The target, a bacterial thymidylate kinase: MVFVFEGIDGTGKTTLSKMVFSYYSSLFPGRVFWFSEPSETGLGKKLRDILKYSDFNLNIFEQVLLFDADRSYFVRNVLLPVMREDNIVIVDRSFISTYAYQILNVEDESLRRLLIDVTEFSTNGVFFDVVLFFDCEVEISLGRRKEKDNFESQGFDFLNRVRENYKQFLLSGHRKIGRVVNIDASKSLEEVYEGVIKVFREFVGDVG

The starting antibody Fv, numbered sequentially along each chain: VH: EVQLQQSGPELVKPGASVKMSCKASGYTFGFFKIHWVKQKPGQGLEWIGYIMPRKGSTKYNEKFKGKATLTSDKSSSTAYMELSSLTSEDSAVYYCARGYTMKYWGQGTLVTVSA VL: DIVMTQSPATLSVTPGDRVSLSCRASQSIVKMLHWYRQKSHESPRLLIKYAYALMSGIPSRFSGSGSGSDFTLSINSVEPEDVGVYYCQNSYTYPLTFGSGTKLEIK

Here is the predicted structure of the unmutated complex.
């Protein structure tokens, strides 16, 4: 069972994914896995440095290729080997992030098609049983973020577009996605956590 | 390999009860729901309900409330269904199936209700 | 309860034909639809989950499409082993419900 946590930063997504990981790891020792993208692989760490911490002015095409390279490596070497039916696999961001942050902002239709095809190949053999979309008003998410990045100065309009891109993409459906669940991230951490656990209980037996 | 092994065929009288079993192997029994599905001869599939074996919690199709009772035994990795107050309408093959998407199915238990 | 309507009831084909089986839900189920095939004297077998996702071990000639309330299972070149009854199933809400089935036969 693969559960993917998606949404803009400041929605509590990463914190909640780790809380859920800890909870289920106590119930099913050795059967629960947590990953994030960009990946923690040796390749993924180098690519994260290039994407997040370099002063390279990468365009959307270059960003997508780098994210997809990491994703393809991570999927083949890390994700697929643990993607067993009775494992709980939690992934903090995946290809849906690349659609929301990059691909759906591309106006040229030929380029968009190319990037879609490349991104589709980056997840060959993967099926995401559940996508949890953490949603709230951008003002709320900006107020919660501890780190400021280049997106905060242009951030409201850009992040609002990303939020709408998520909604558009997830509403239309995708071959590699099962159930999509909208999580109201404006609620308290405890309330959102209980909502997330309720979602997991639909798919994983009696857990308490 | 995942297997669901069901109990053999049952011939029962109207008004009686019958209890059938579904023994699971090849996975952690409490991890997945066990669904039960009815199929009358030459007809389609009807969902009866599920049991969550770890805590024994159940969900029933309203059509089968009072007719079917779902239980489980963790020590034997076995799910059970009991049908009560049998009539000819209960003559069918009954399947158990595992998981949210019902990927794995038992071979079925034929129940025949005959006077 | 969500009513699942399948058509046609029976489909008689020649090996190599392209076929399409229709399934309609009485309300939108987004893509929470699964397809099963049941061969004579066998248990149902899950072919496609969530309208599109082909199960491991199912030949690539099978595909699924649709969303909302209208769904299609396609076989692009029917083989004799594909005979059986095909069921669609709602998984959007309880109770889980099945269509009445489409019987696929070889002429």
């Amino acid at each position: 069972m693969v559960f993917v946590f998606e949404g803009i930063d400041g929605t509590g997504k990463t914190t909640l994914s780790k809380m859920v990981f800890s909870y289920y790891s106590s119930l099913f020792p050795g059967r629960v896995f947590w990953f994030s993208e960009p990946s923690e692989t040796g390749l993924g760490k180098k690519l994260r440095d290039i994407l997040k911490y370099s002063d390279f002015n990468l365009n959307i095409f270059e960003q997508v290729l780098l994210f997809d390279a990491d994703r393809s490596y991570f999927v083949r070497n890390v994700l697929l080997p643990v993607m067993r039916e009775d494992n709980i696999v939690i992934v903090d961001r995946s290809f849906i992030s690349t659609y929301a942050y990059q691909i759906l902002n591309v106006e040229d239709e030929s380029l968009r098609r190319l990037l879609i095809d490349v991104t589709e190949f980056s997840t060959n053999g993967v099926f995401f049983d559940v996508v949890l979309f953490f949603d709230c008003e951008v003002e709320i998410s900006l107020g919660r973020r501890k780190e400021k990045d280049n997106f905060e100065s242009q951030g409201f309009d850009f992040l609002n577009r990303v939020r709408e891109n998520y909604k558009q993409f997830l509403l239309s459906g995708h071959r590699k996605i099962g159930r999509v669940v909208n999580i109201d991230a404006s609620k308290s951490l405890e309330e959102v956590y209980e909502g997330v656990i309720k979602v997991f209980r639909e798919f994983v037996g009696d857990v308490g | 390999e995942v297997q669901l092994q069901q109990s053999g065929p049952e011939l029962v009288k109207p008004g009686a009860s019958v209890k059938m079993s579904c023994k699971a192997s090849g996975y952690t029994f409490g991890f997945f729901k066990i669904h039960w599905v009815k199929q009358k001869p030459g007809q389609g599939l009807e969902w009866i309900g599920y049991i969550m074996p770890r805590k024994g919690s159940t969900k029933y199709n309203e059509k089968f409330k009072g007719k079917a009772t779902l239980t489980s035994d963790k020590s034997s990795s076995t799910a059970y269904m009991e049908l009560s107050s049998l009539t000819s309408e209960d003559s069918a093959v009954y399947y158990c199936a595992r998981g949210y998407t019902m990927k794995y199915w038992g071979q079925g238990t034929l129940v025949t209700v005959s006077a | 309860d969500i009513v699942m309507t399948q058509s046609p009831a029976t489909l008689s084909v020649t090996p190599g034909d392209r076929v399409s089986l229709s399934c309609r839900a009485s309300q939108s189920i987004v893509k929470m639809l699964h397809w099963y095939r049941q061969k004579s004297h066998e248990s149902p077998r899950l072919l496609i989950k969530y309208a599109y996702a082909l199960m491991s071990g199912i030949p690539s000639r099978f595909s699924g499409s649709g969303s909302g309330s209208d769904f299609t299972l396609s076989i692009n070149s029917v083989e004799p082993e594909d005979v059986g009854v095909y069921y669609c199933q709602n998984s959007y809400t309880y109770p889980l419900t099945f269509g009445s089935g489409t019987k696929l036969e070889i002429k």

The heavy chain began against the target's helical stretch R201 to V204, the tail beyond it, and loops carrying F28, R31, E85 and D86. The light chain reached the target's F127, D129 and R175 to R179. All structures and binding changes here come from a model's predictions, with nothing measured.

The first mutant combined heavy-chain F31->Y, K33->Q and Y100->F with light-chain Y52->F. F31 had nestled among the target's F28, D86, I88 and V204, K33 formed a salt bridge with E202, Y100 touched F203, and Y52 lay against R175. Relative to the start, the combination seemed to strongly disfavor the modelled complex, leaving no reliable pose. Losing the lysine's charge is one possible cause among several.

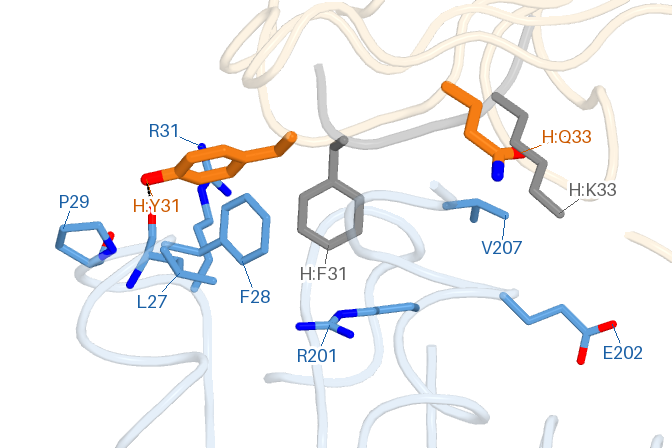
Heavy-chain F31->Y and K33->Q near the target's F28, R31 and E202, with old side chains gray, new ones orange and target residues blue. These views use one predicted model apiece and draw its polar contacts as dashes; a bond that most other predictions lack is treated as absent in the text.

Heavy-chain F32->I replaced a ring resting on the target's E85 and D86. Binding was evaluated computationally, and the mutation hurt it badly. The antibody had no dependable placement, perhaps because branched isoleucine cannot reproduce the ring's broad, flat surface.

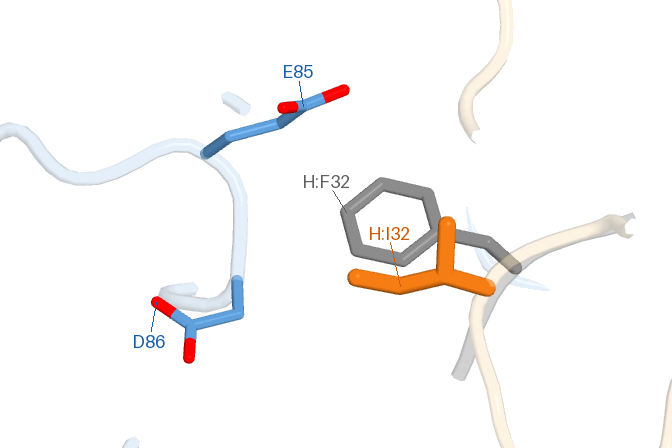
Heavy-chain F32->I beside the target's E85 and D86.

Light-chain Y94->F removed a hydroxyl that hydrogen-bonded to the target's E202. This variant showed greatly reduced predicted binding, with no trustworthy pose. Since the ring remained, the hydrogen bond probably mattered a good deal.

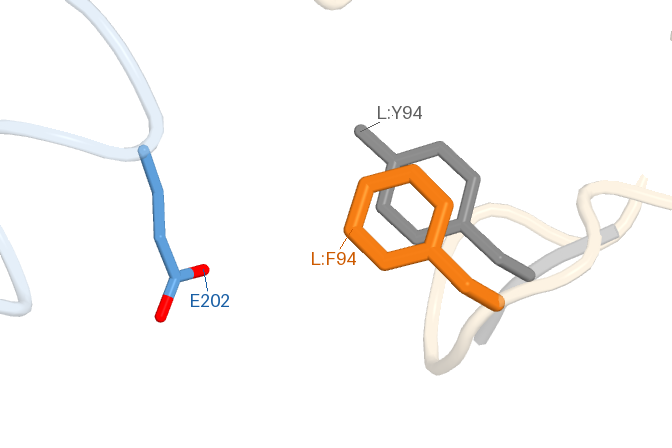
Light-chain Y94->F beside the target's E202.

Next came heavy-chain G30->L, F32->T, R54->E and S57->H. G30 had grazed the target's G205, F32 covered E85 and D86, R54 brushed D206 and its surroundings, and S57 hydrogen-bonded to D206. Against the starting design, the set appeared to disfavor the computed complex sharply. No clear pose emerged, though losing the ring and bringing glutamate near an aspartate are both plausible costs.

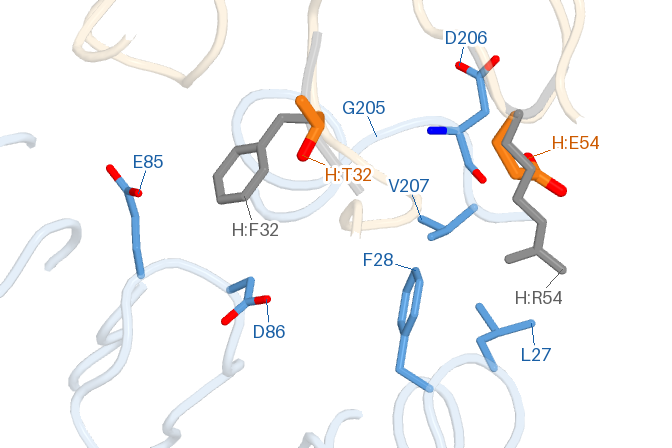
Heavy-chain F32->T and R54->E, laid onto the earlier pose, near the target's E85, D86 and D206.

Light-chain Y92->Q altered a residue that only skimmed the target's R179. In the model it helped binding, and this became the working design. Glutamine also just skimmed R179, while heavy-chain K33 gained packing against the target's E202, so the benefit may have been indirect.

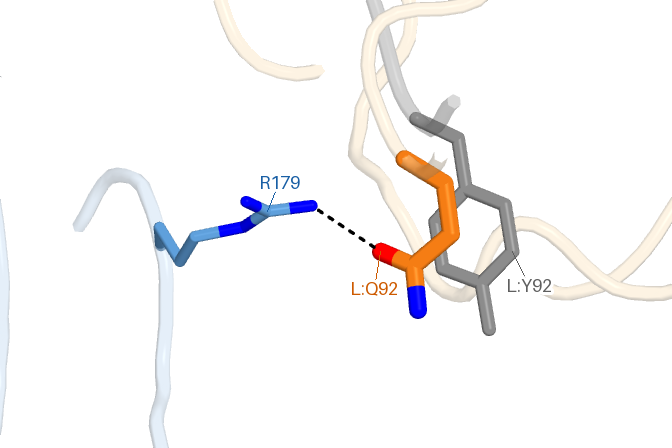
Light-chain Y92->Q near the target's R179.

Light-chain M32->Q changed another residue facing the target's R179, this one packed against it. The mutant showed improved predicted binding and was carried forward. Glutamine kept the packing, although light-chain K31 lost a hydrogen bond to the target's G178 backbone. A polar amide may suit this charged neighborhood better than methionine.

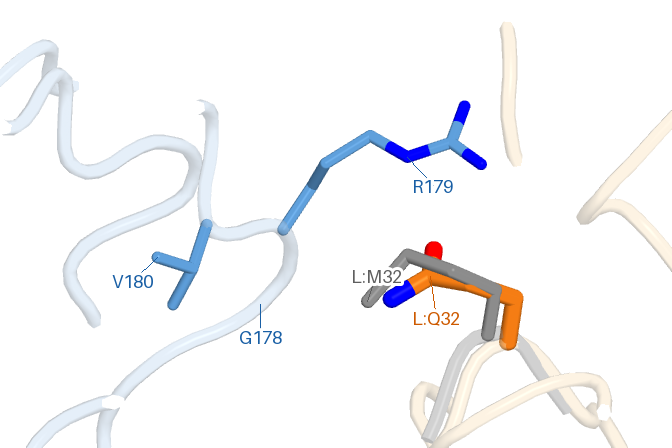
Light-chain M32->Q beside the target's G178, R179 and V180.

Heavy-chain K103->R swapped a lysine at the fringe of the target's E85. Relative to the working design, it seemed to leave the modelled complex about as favorable, and was not kept. Arginine formed a salt bridge with E85, but heavy-chain Y104 lost its hydrogen bond there, so the two may have cancelled.

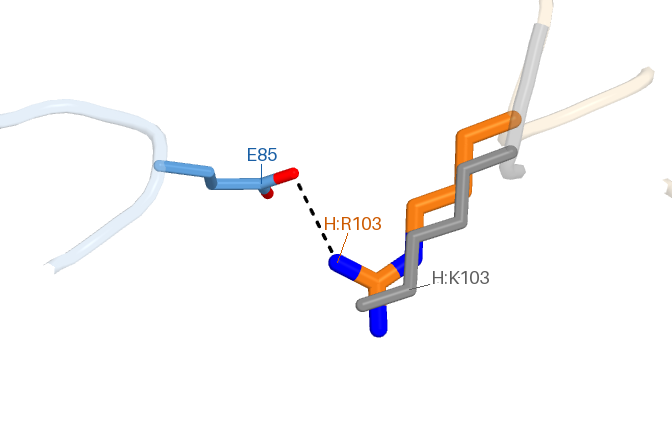
Heavy-chain K103->R beside the target's E85.

Another mutant joined heavy-chain F32->H and Y100->L to light-chain Q32->W and K49->M. F32 had lain on the target's E85 and D86, Y100 touched F203 and now hydrogen-bonded to R179, Q32 packed against R179, and K49 against F127. Together they severely hurt computed binding. With no convincing pose and so much changed, the cause could not be isolated.

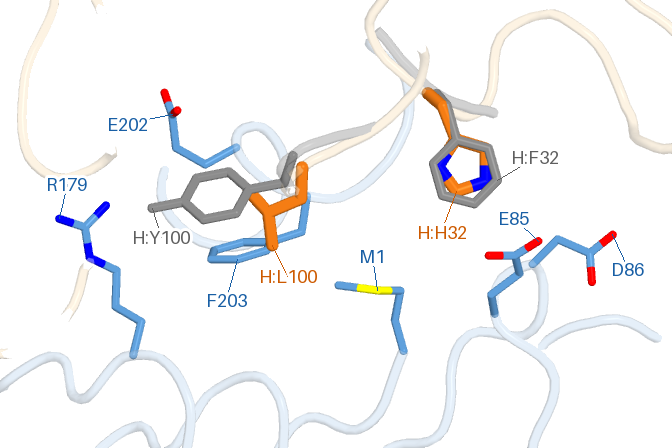
Heavy-chain Y100->L and F32->H, laid onto the earlier pose, near the target's E85, D86, R179 and F203.

Heavy-chain S57->T added a methyl group to a serine hydrogen-bonded to the target's D206. The variant showed essentially unchanged predicted binding and was set aside. Threonine made no lasting contact, suggesting that the bond was dispensable.

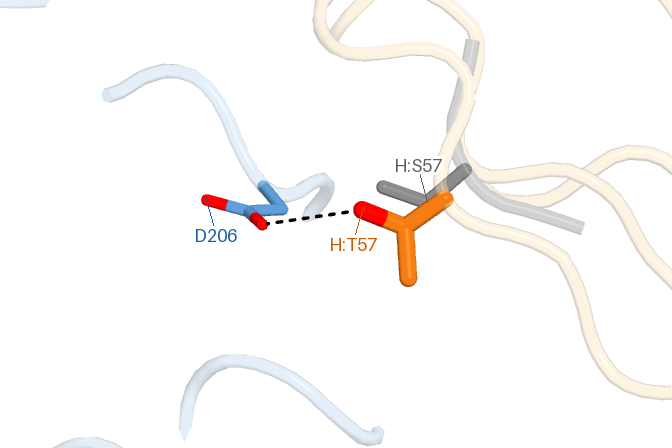
Heavy-chain S57->T near the target's D206.

Heavy-chain F31->T shrank a side chain surrounded by the target's F28, R31, D86, I88 and V204. Compared with the working design, it appeared to disfavor the modelled complex. The backbone hydrogen bond to the target's G205 survived, but the packing vanished, probably because threonine is too short to fill the space.

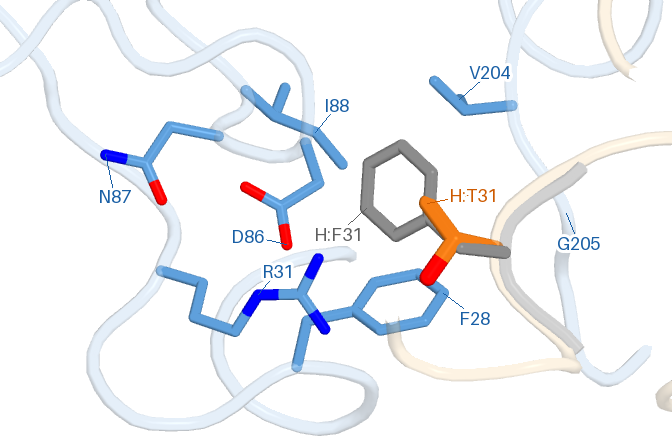
Heavy-chain F31->T among the target's F28, R31, D86, I88, V204 and G205.

Light-chain K49->I changed a framework residue lying against the target's F127. When binding was computed, the mutation hurt it. Isoleucine still touched F127, while heavy-chain Y104 lost its hydrogen bond to the target's E85. The missing charge may have mattered, since K49 had paired with the target's D129 in the starting structure.

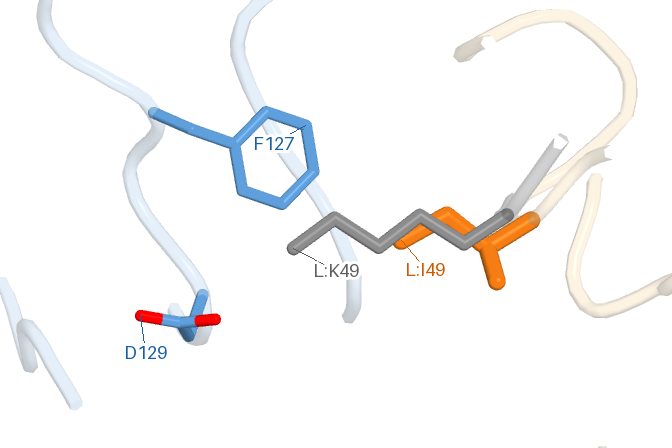
Light-chain K49->I near the target's F127 and D129.

Heavy-chain R54->H replaced an arginine that by now leaned on the target's D206 and hydrogen-bonded to its backbone. This mutant showed about the same predicted binding, so the working design stood. Histidine settled against the target's V207 instead, hinting that the tail accepts different contacts.

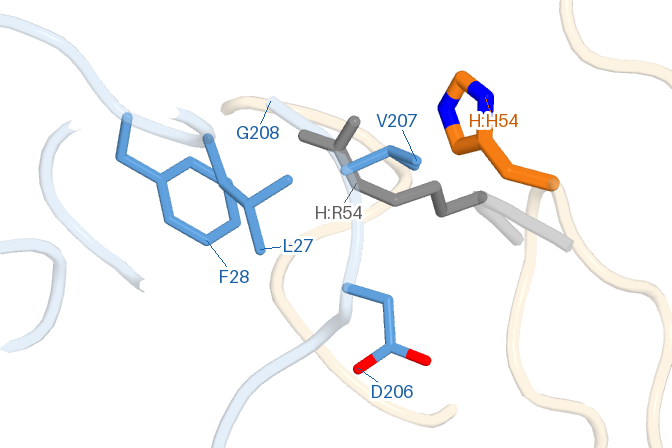
Heavy-chain R54->H near the target's D206, V207 and G208.

Heavy-chain T28->P, G30->T, F31->M and K103->R arrived together. T28 had hydrogen-bonded to the target's R31, F31 filled the space by F28 and I88, G30 grazed G205, and K103 grazed E85. Relative to the working design, the set seemed to favor the predicted complex, and all four were kept.

Proline packed against the target's F28 and R31, while T30 stayed peripheral. Methionine retained the target's F28, R31, D86 and G205 but gave up I88 and V204. R103 again paired with E85 as heavy-chain Y104 let go. Since K103->R alone had been neutral, the gain probably involved the CDR-H1 mutations, though none was isolated.

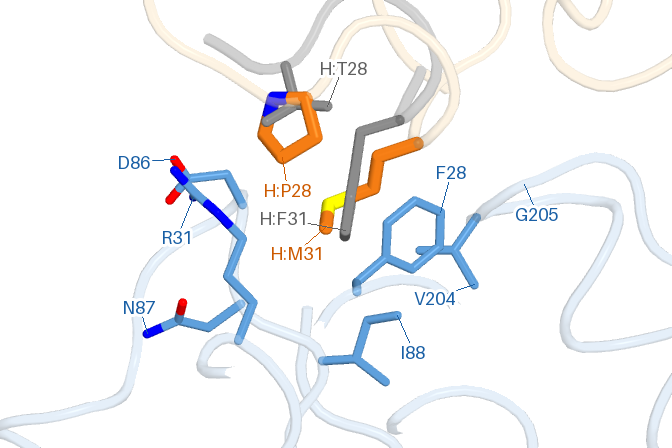
Heavy-chain F31->M and T28->P near the target's F28, R31, D86 and G205.

Heavy-chain T30->S, F32->I and Y100->P followed. T30 had brushed the target's F28 and tail, F32 touched M1, E85 and D86, and Y100 contacted R179 and F203. The trio hurt modelled binding. Isoleucine kept only the target's D86, and proline touched M1 and F203 without the hydrogen bond to R179. Neighboring contacts shifted too, and the smaller side chains may have fitted less snugly.

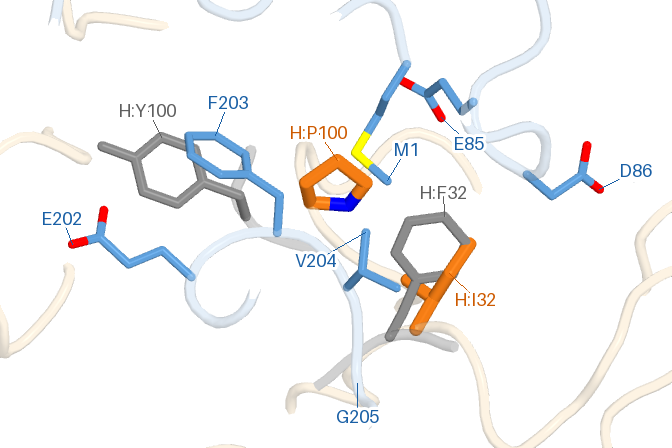
Heavy-chain F32->I and Y100->P near the target's M1, E85, D86 and F203.

Heavy-chain M52->A trimmed a side chain touching the target's R201 and D206. The variant showed little change in predicted binding and was not adopted. Alanine still reached D206, so the lost R201 contact apparently contributed little.

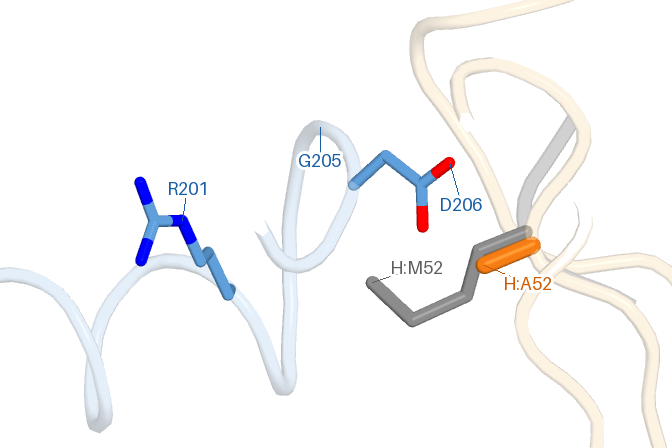
Heavy-chain M52->A near the target's R201, G205 and D206.

Heavy-chain M52->A was then combined with light-chain Y52->N and L96->R. M52 had touched the target's R201 and D206, Y52 lay on R175, and L96 had no consistent contact. Against the working design, these seemed to favor the computed complex, and they were kept.

Alanine now met the target's V207, asparagine stayed on R175 and hydrogen-bonded to its backbone, and arginine just reached E202. Heavy-chain Y100 and light-chain Y94 also gained packing on the target's E202. With M52->A neutral alone, the new hydrogen bond or the extra positive charge may explain the gain.

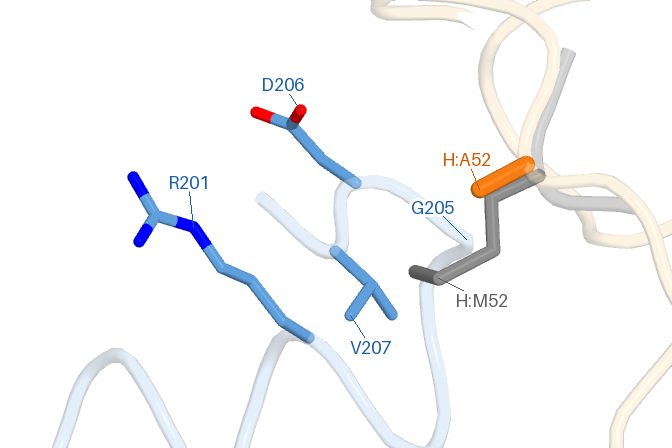
Heavy-chain M52->A near the target's R201, D206 and V207.

That mutant was the best overall, with a confidently modelled interface and far better predicted binding than the start. It carried heavy-chain T28->P, G30->T, F31->M, M52->A and K103->R, plus light-chain M32->Q, Y52->N, Y92->Q and L96->R.

Its sequence: VH: EVQLQQSGPELVKPGASVKMSCKASGYPFTMFKIHWVKQKPGQGLEWIGYIAPRKGSTKYNEKFKGKATLTSDKSSSTAYMELSSLTSEDSAVYYCARGYTMRYWGQGTLVTVSA VL: DIVMTQSPATLSVTPGDRVSLSCRASQSIVKQLHWYRQKSHESPRLLIKYANALMSGIPSRFSGSGSGSDFTLSINSVEPEDVGVYYCQNSQTYPRTFGSGTKLEIK

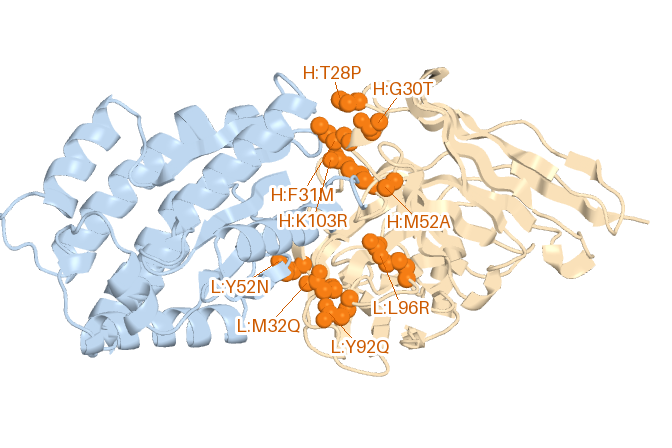
The final complex, target pale blue and antibody pale orange, with side chains that differ from the start as orange spheres.

For this target, the predictions favor hydrogen-bond donors and positive charges facing its acidic residues. The target's E202 was held by light-chain Y94 and heavy-chain K33, its E85 by heavy-chain R98 and R103, and its D129 by light-chain K49. They also favor phenylalanine at heavy-chain 32, a sizeable hydrophobic side chain at heavy-chain 31, and glutamines at light-chain 32 and 92, near the target's R179. Heavy-chain Y100 and light-chain N52 suited the modelled interface, though neither position was tested alone.

Heavy-chain 52, 54 and 57, along the target's tail, each tolerated a substitution. The mutations that the predictions argue against most clearly are removing the hydroxyl from light-chain Y94, replacing the ring of heavy-chain F32, shortening heavy-chain 31 to threonine, and trading light-chain K49 for an uncharged hydrophobic residue.